# Mutating a minibinder against a cytosolic protein

Target, a cytosolic protein: MTKKNTITVKQSNKLGFKLTDVKTGLQTLRNYANTLMLAKHAGADNGLLRYETDNFLETVFDMIEIYSNELDRVDFYLLECDNPEELKAYEAEGKGE

Starting binder: MEEIKKEIRKLKKEFADTDWDEFAEKMKKFIDSKDAEKAGMDLLNLLLRITDLELELAKEMKN

Co-folded model of the target and the binder:
């Protein structure tokens, strides 16, 4: 049985905004990691590197959990949900959930 | 479209299988270890890959 696999333009745009925010956040974390690696390669002070790495690790765990949960919510609506009313409800709620 | 869905499921399983205690211990040694550098970058790139595939899927599902 083939499931219907389309969404409206409005639904696509809403998911696109959310996914673009996730992408931007993940790219920022990657840039932070690249900056730490560059500083390490350039011989930055080990105390500074440890301090900044501890800060990065704390931030990474929080932000990765948030972003992975957002990807799971999008994944549910794109891959598993056959109910257009649930997709419409997701679109209407696109701020607080 | 089905190929994109299959790839997303594969990558999300890879992410779900992450040993977070091991990752945290590696990241504490970031200064001293190229393996820690690679582990951090691989994880972030994995999530970025999933994000790009979900963006592509949302566009392909547009009616």
């Amino acid at each position: 049985m083939t499931k219907k696999n389309t969404i409206t333009v409005k639904q696509s745009n809403k998911l696109g905004f959310k996914l673009t925010d996730v992408k931007t956040g993940l790219q920022t974390l990657r840039n932070y990691a690249n900056t730490l690696m560059l500083a390490k390669h350039a011989g930055a002070d080990n105390g500074l590197l440890r301090y900044e790495t501890d800060n990065f690790l704390e931030t990474v765990f929080d932000m990765i959990e948030i972003y992975s949960n957002e990807l799971d919510r999008v994944d549910f609506y794109l891959l598993e949900c056959d109910n257009p009313e649930e997709l419409k409800a997701y679109e209407a709620e696109g701020k607080g959930e | 479209m089905e190929e994109i869905k299959k790839e997303i499921r594969k990558l999300k399983k890879e992410f779900a299988d992450t040993d977070w205690d091991e990752f945290a211990e590696k990241m504490k040694k970031f200064i001293d270890s190229k393996d820690a550098e690679k582990a951090g970058m691989d994880l972030l790139n994995l999530l970025l890959r999933i994000t790009d595939l979900e963006l592509e899927l949302a566009k392909e599902m547009k009616n």

All structures here are computed, and every outcome reflects a prediction about the interface rather than a measured affinity.

## Round 1: L57→M

L57, in the binder's third helix, rested against target L78. Replacing it with methionine left predicted binding essentially unchanged. The new side chain kept L78 and also reached target L79, suggesting that either hydrophobic residue suits this patch. The starting design remained the running best.

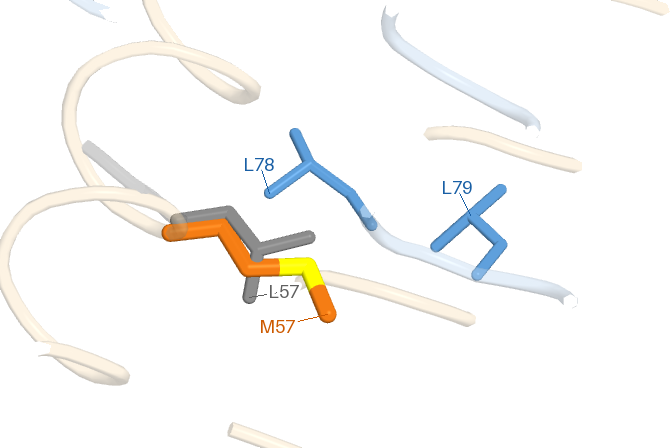
L57→M beside target L78 and L79, with the old side chain gray, the new one orange and target residues blue. Dashes in these pictures mark polar contacts in a single prediction; some don't hold up in repeat predictions, and the text doesn't count them.

## Round 2: R9→E and I31→T

Binder R9, in the first helix, touched target L79 and formed a salt bridge with E80. I31, in the second, met target N46, L49 and R50, and its backbone hydrogen-bonded to K40.

The double mutant ranked level with the running best and was set aside. E9 lost the salt bridge, while T31 shifted to target L36 and K40. The original contacts appeared dispensable, although opposing effects could have cancelled.

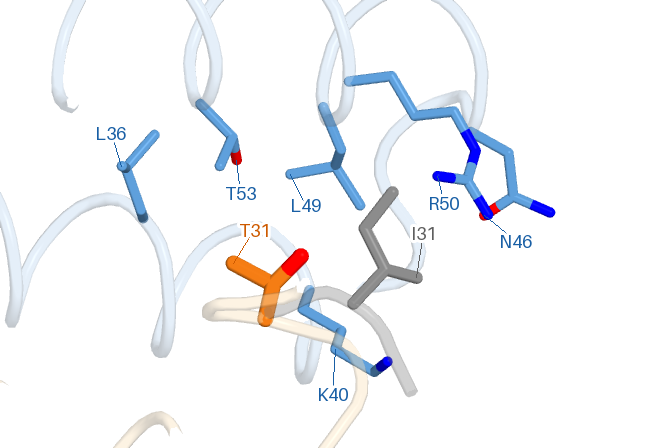
I31→T with target L36, K40, N46, L49, R50 and T53.

## Round 3: F15→Y and M61→W

Binder F15 lay against target I64 and S68. M61, ending the third helix, nestled among target N5, T6, I7 and L78, with a backbone hydrogen bond to I7.

Predicted binding was weaker, and both mutations were dropped. Y15 kept the same partners, but W61 touched only I7, and the backbone bonds from binder positions 61 and 63 to that residue disappeared. The bulky indole may have displaced the binder's tail, though its effect was not isolated.

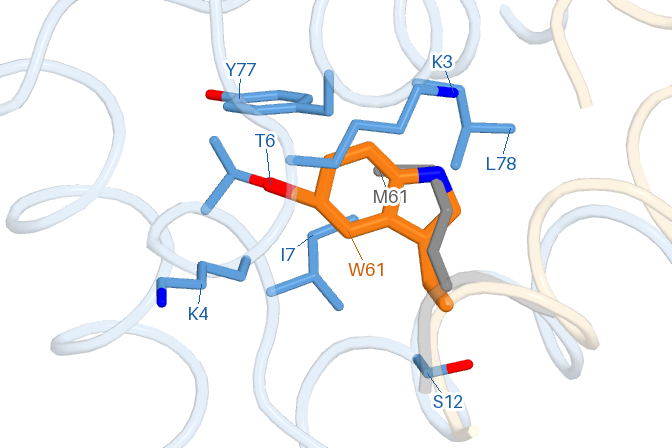
M61→W among target K3, K4, T6, I7, S12, Y77 and L78.

## Round 4: F15→L

This mutation removed the binder's aromatic ring from beside target I64 and S68. Predicted affinity held steady, and the running best stood. Leucine only grazed S68, so the ring's contacts probably contributed little.

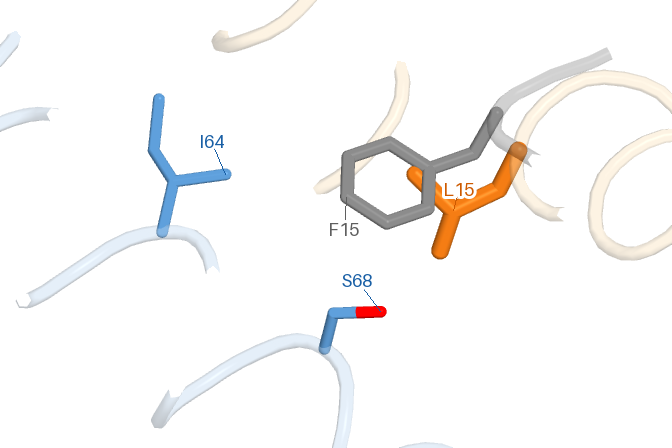
F15→L near target I64 and S68.

## Round 5: A58→Y

Binder A58, in the third helix, touched target L15 and hydrogen-bonded through its backbone to S12. The tyrosine variant was a poorer predicted binder and was not kept.

Y58 bonded to the backbone of S12 and spread over target L15, G16, L19 and L78. Farther along the helix, however, binder L44 lost target I64 and binder T51 lost target L71. A large ring in so close a space may have levered the helix away.

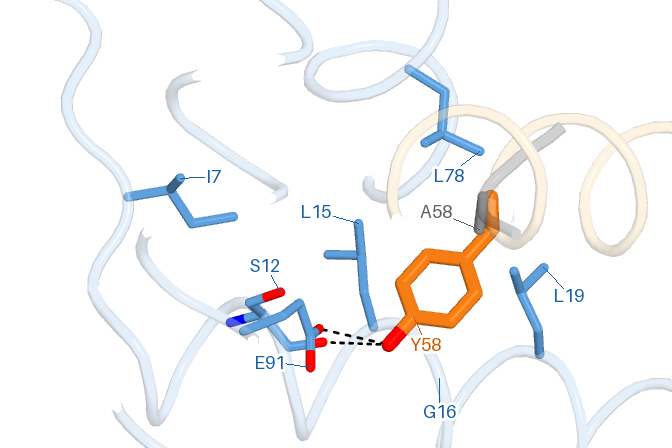
A58→Y with target I7, S12, L15, G16, L19, L78 and E91.

## Round 6: D32→Q

D32, in the binder's second helix, made only glancing contact with target K40. Neutralizing it had no clear effect on predicted binding, so aspartate stayed. Glutamine brushed target K40 and R50, consistent with a loosely engaged position at the rim.

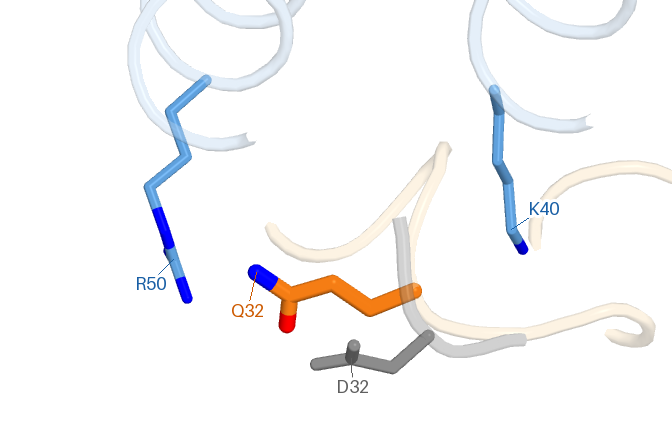
D32→Q near target K40 and R50.

## Round 7: T51→M

Binder T51, midway along the third helix, faced target L19, K23 and L71. Methionine ranked about the same and was not adopted. It exchanged L19 for target V22, while binder L43 lost target I64. The longer side chain seemed to redistribute the packing without improving it.

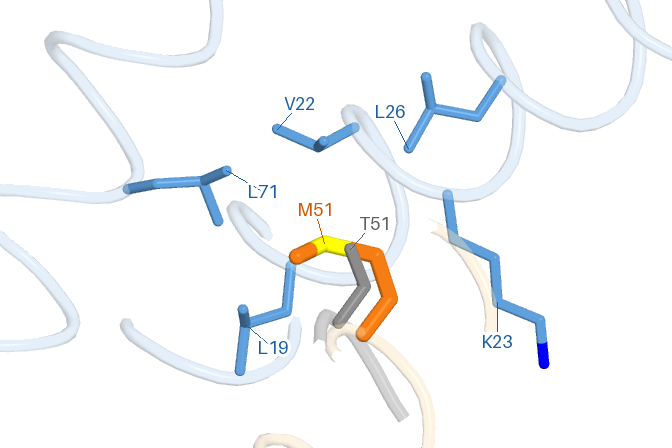
T51→M among target L19, V22, K23, L26 and L71.

## Round 8: L44→W and M61→S

Binder L44, in the third helix, contacted target L29, R30 and I64, while M61 filled the site lined by target N5, T6, I7 and L78. Together the mutations were predicted to diminish binding sharply, and they were discarded.

W44 hydrogen-bonded to the L29 backbone and reached target F56 and V60, but left I64. S61 retained only I7. Crowding at one site, lost packing at the other, or both could have been responsible.

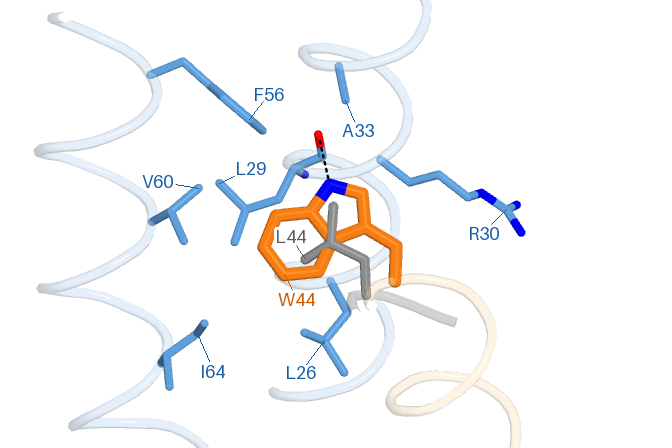
L44→W with target L26, L29, R30, A33, F56, V60 and I64.

## Round 9: K59→P

Binder K59, near the end of the third helix, just skimmed target S12. Predicted affinity decreased with proline, so lysine was retained.

P59 itself made little contact, but binder A58 lost its hydrogen bond to target S12, and binder M61 lost target N5. Proline cannot donate a helical hydrogen bond and probably distorted the turn that positions these neighbours.

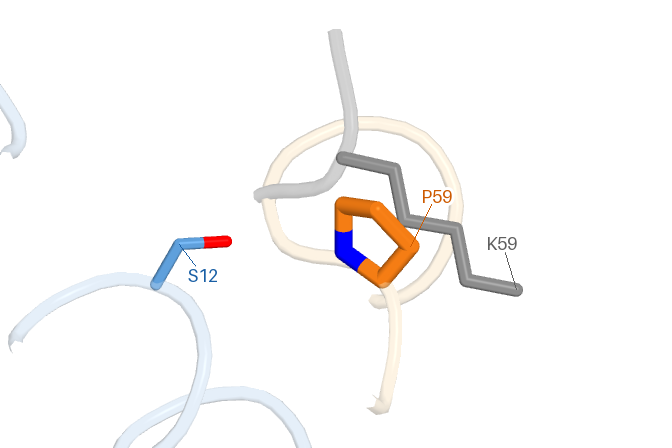
K59→P beside target S12.

## Round 10: E37→Q and L48→F

In the binder's third helix, E37 touched target M37 and paired with the charge of K40, while L48 lay across target K23, L26, Q27 and R30. The variant was a comparable predicted binder and did not replace the running best.

F48 kept the leucine's partners. Q37 gave up the salt bridge, but binder D32 formed one with target K40, perhaps compensating.

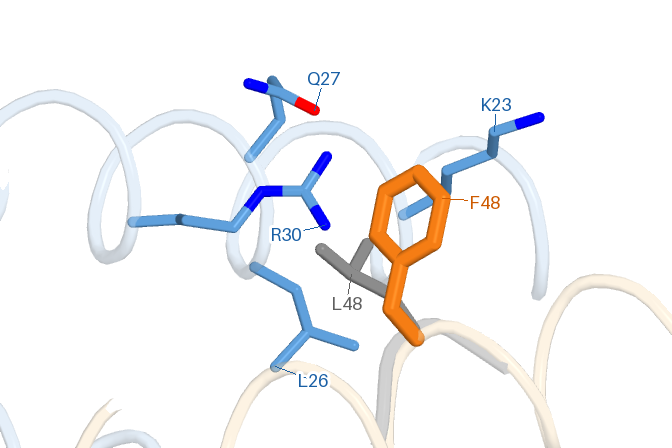
L48→F against target K23, L26, Q27 and R30.

## Round 11: K34→I and N45→L

Binder K34, opening the third helix, lightly touched target K40, and binder N45 hydrogen-bonded to target R30. With both made hydrophobic, the design ranked lower and was dropped.

I34 only brushed target K40 and H41, and L45 could not reproduce the bond to R30. Losing a polar interaction without gaining real packing is a plausible cause, though the mutations were not separated.

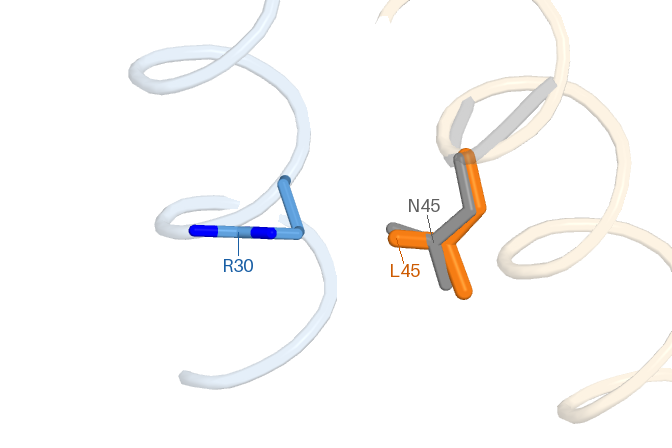
N45→L next to target R30.

## Round 12: M61→G

Here the binder side chain lying among target N5, T6, I7 and L78 was removed on its own. Predicted binding weakened, and methionine stayed.

The backbone hydrogen bond to I7 survived, but the packing vanished. Together with the tryptophan and serine variants, this suggested that the site needs a long, flexible hydrophobic residue, although glycine may also have loosened the helix.

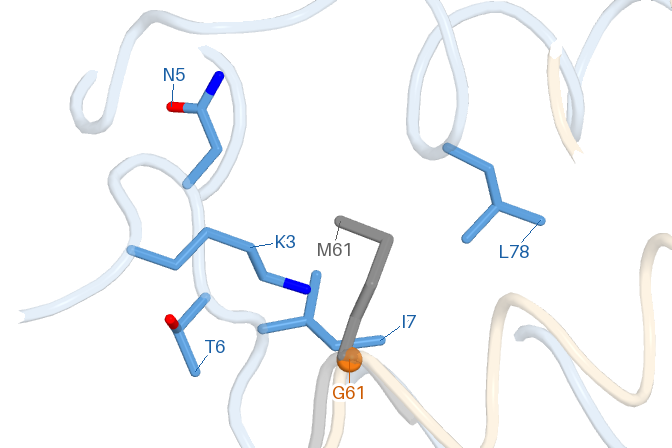
M61→G with target K3, N5, T6, I7 and L78.

## Round 13: D52→Q

Binder D52, in the third helix, formed a salt bridge with target K23. Glutamine made no appreciable difference to predicted affinity and was not carried forward. It scarcely reached K23, implying that the bridge added little, as is common when water competes for the charges.

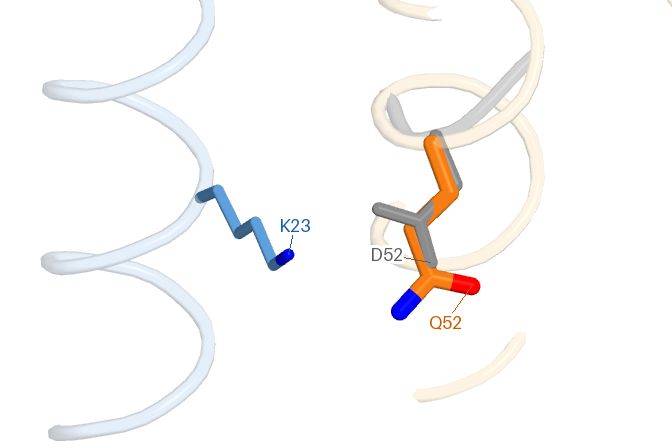
D52→Q beside target K23.

## Round 14: I31→L

Binder I31 sat against target N46, L49 and R50, its backbone bonded to K40. Predicted binding was stronger with leucine, and this variant became the running best.

L31 kept L49 and the backbone bond but turned toward target L36 and M37, while binder M27 gained target F61. Leucine branches farther from the backbone than isoleucine or threonine, which may have suited both the helix and this hydrophobic patch.

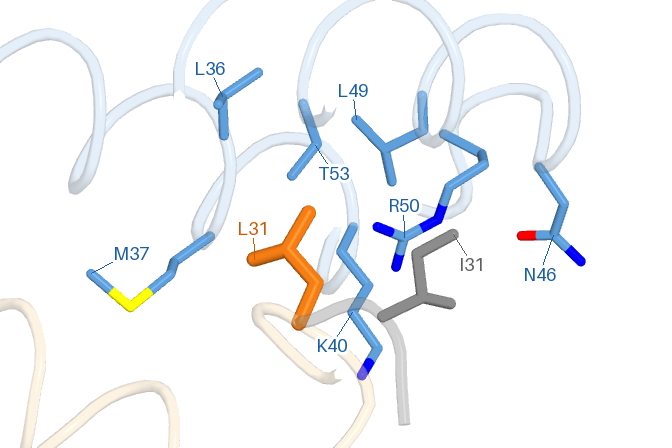
I31→L among target L36, M37, K40, N46, L49, R50 and T53.

## Round 15: K5→M and L47→R

Binder K5, in the first helix, leaned on target L79. L47, in the middle of the third helix's contact face, touched target L26 and I64. The pair ranked far lower than the running best and was discarded.

The prediction no longer placed the binder reliably, so no new contacts could be assigned. Burying arginine's charge between hydrophobic residues was the likelier cause, but K5→M could not be excluded.

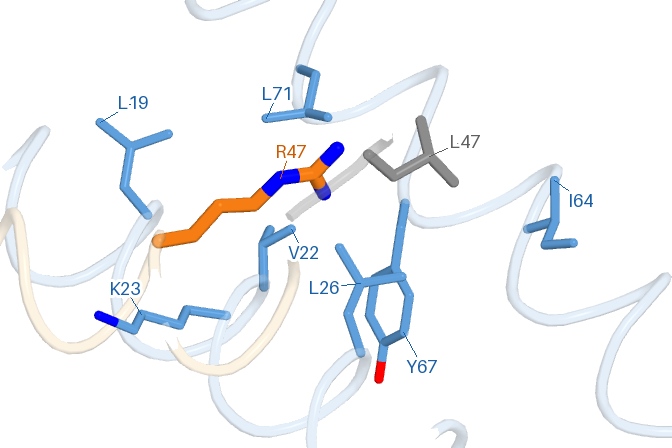
L47→R, overlaid on the earlier design's pose, with target L19, V22, K23, L26, I64, Y67 and L71.

## Round 16: G40→L and L44→F

Binder G40, in the third helix, had no consistent partner, and L44, a turn away, met target L29, R30 and I64. Predicted affinity increased, and both mutations joined I31→L in the running best.

L40 lightly approached target A33, L57 and V60. F44 kept L29 and R30 and exchanged I64 for V60, while binder L31 moved from target L36 and M37 toward R50. Leucine may have steadied the helix, and phenylalanine may have filled the site with less bulk than tryptophan. Neither could be credited alone.

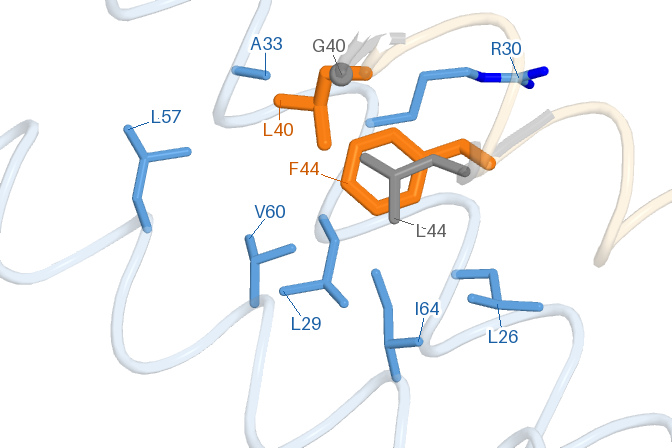
L44→F and G40→L with target L26, L29, R30, A33, L57, V60 and I64.

## Round 17: E37→Q

In the running best, binder E37 touched target M37 but no longer formed a salt bridge with K40. Glutamine gave a better predicted binder and was kept.

Q37 still touched only M37, so the contacts did not explain the gain. Removing an unpaired charge may have helped. In round 10 the same mutation had cost a salt bridge and come with L48→F, which might explain why no benefit appeared then.

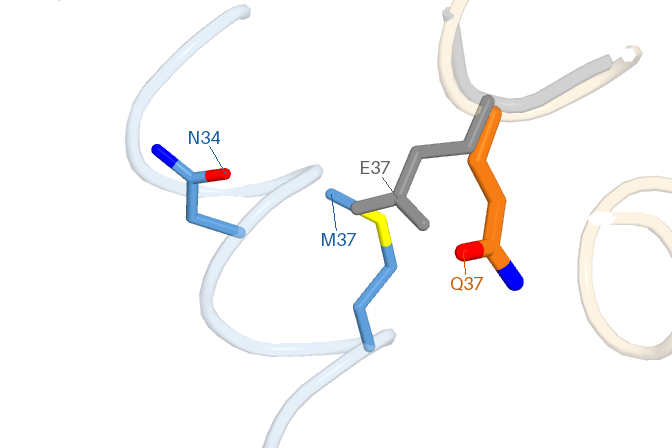
E37→Q near target N34 and M37.

## What the target wants from a binder

The best design carried I31→L, E37→Q, G40→L and L44→F. It ranked far higher than the start and had a confidently predicted interface.

Final binder: MEEIKKEIRKLKKEFADTDWDEFAEKMKKFLDSKDAQKALMDLFNLLLRITDLELELAKEMKN

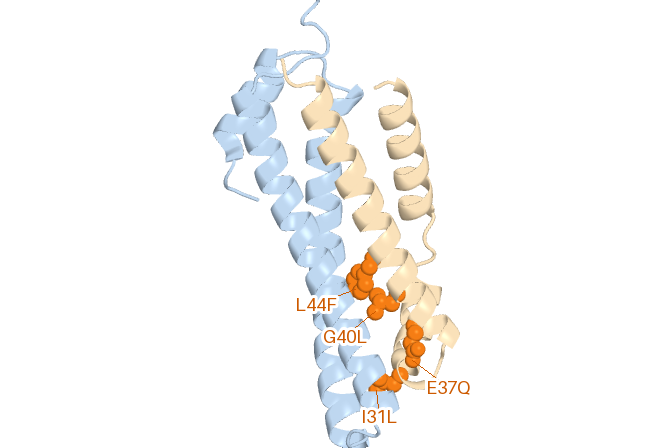
The final complex, with the target pale blue, the binder pale orange and side chains that differ from the start as orange spheres.

The predictions favor a largely hydrophobic face along the binder's third helix. Binder F44, L47 and L48 cover the surface formed by target L26, L29, R30, V60 and I64, with phenylalanine at 44 favored in combination with leucine at 40. Toward the tail, they favor a small residue at binder 58 and methionine at 61, against target I7 and L78.

On the binder's second helix, F23, M27 and F30 cover target L57 and F61, and leucine is preferred at 31, near target L49, R50 and T53. At the rim, the predictions favor neutral glutamine at binder 37 and, more tentatively, asparagine at 45 to bond with target R30. Binder positions 15, 32, 51, 52 and 57 tolerated the substitutions tried singly.

The predictions argue against a bulky ring at binder 58, proline at 59 and stripping the side chain from 61. Less certainly, because each came with another mutation, they also disfavor tryptophan at 44 or 61 and a buried charge at 47.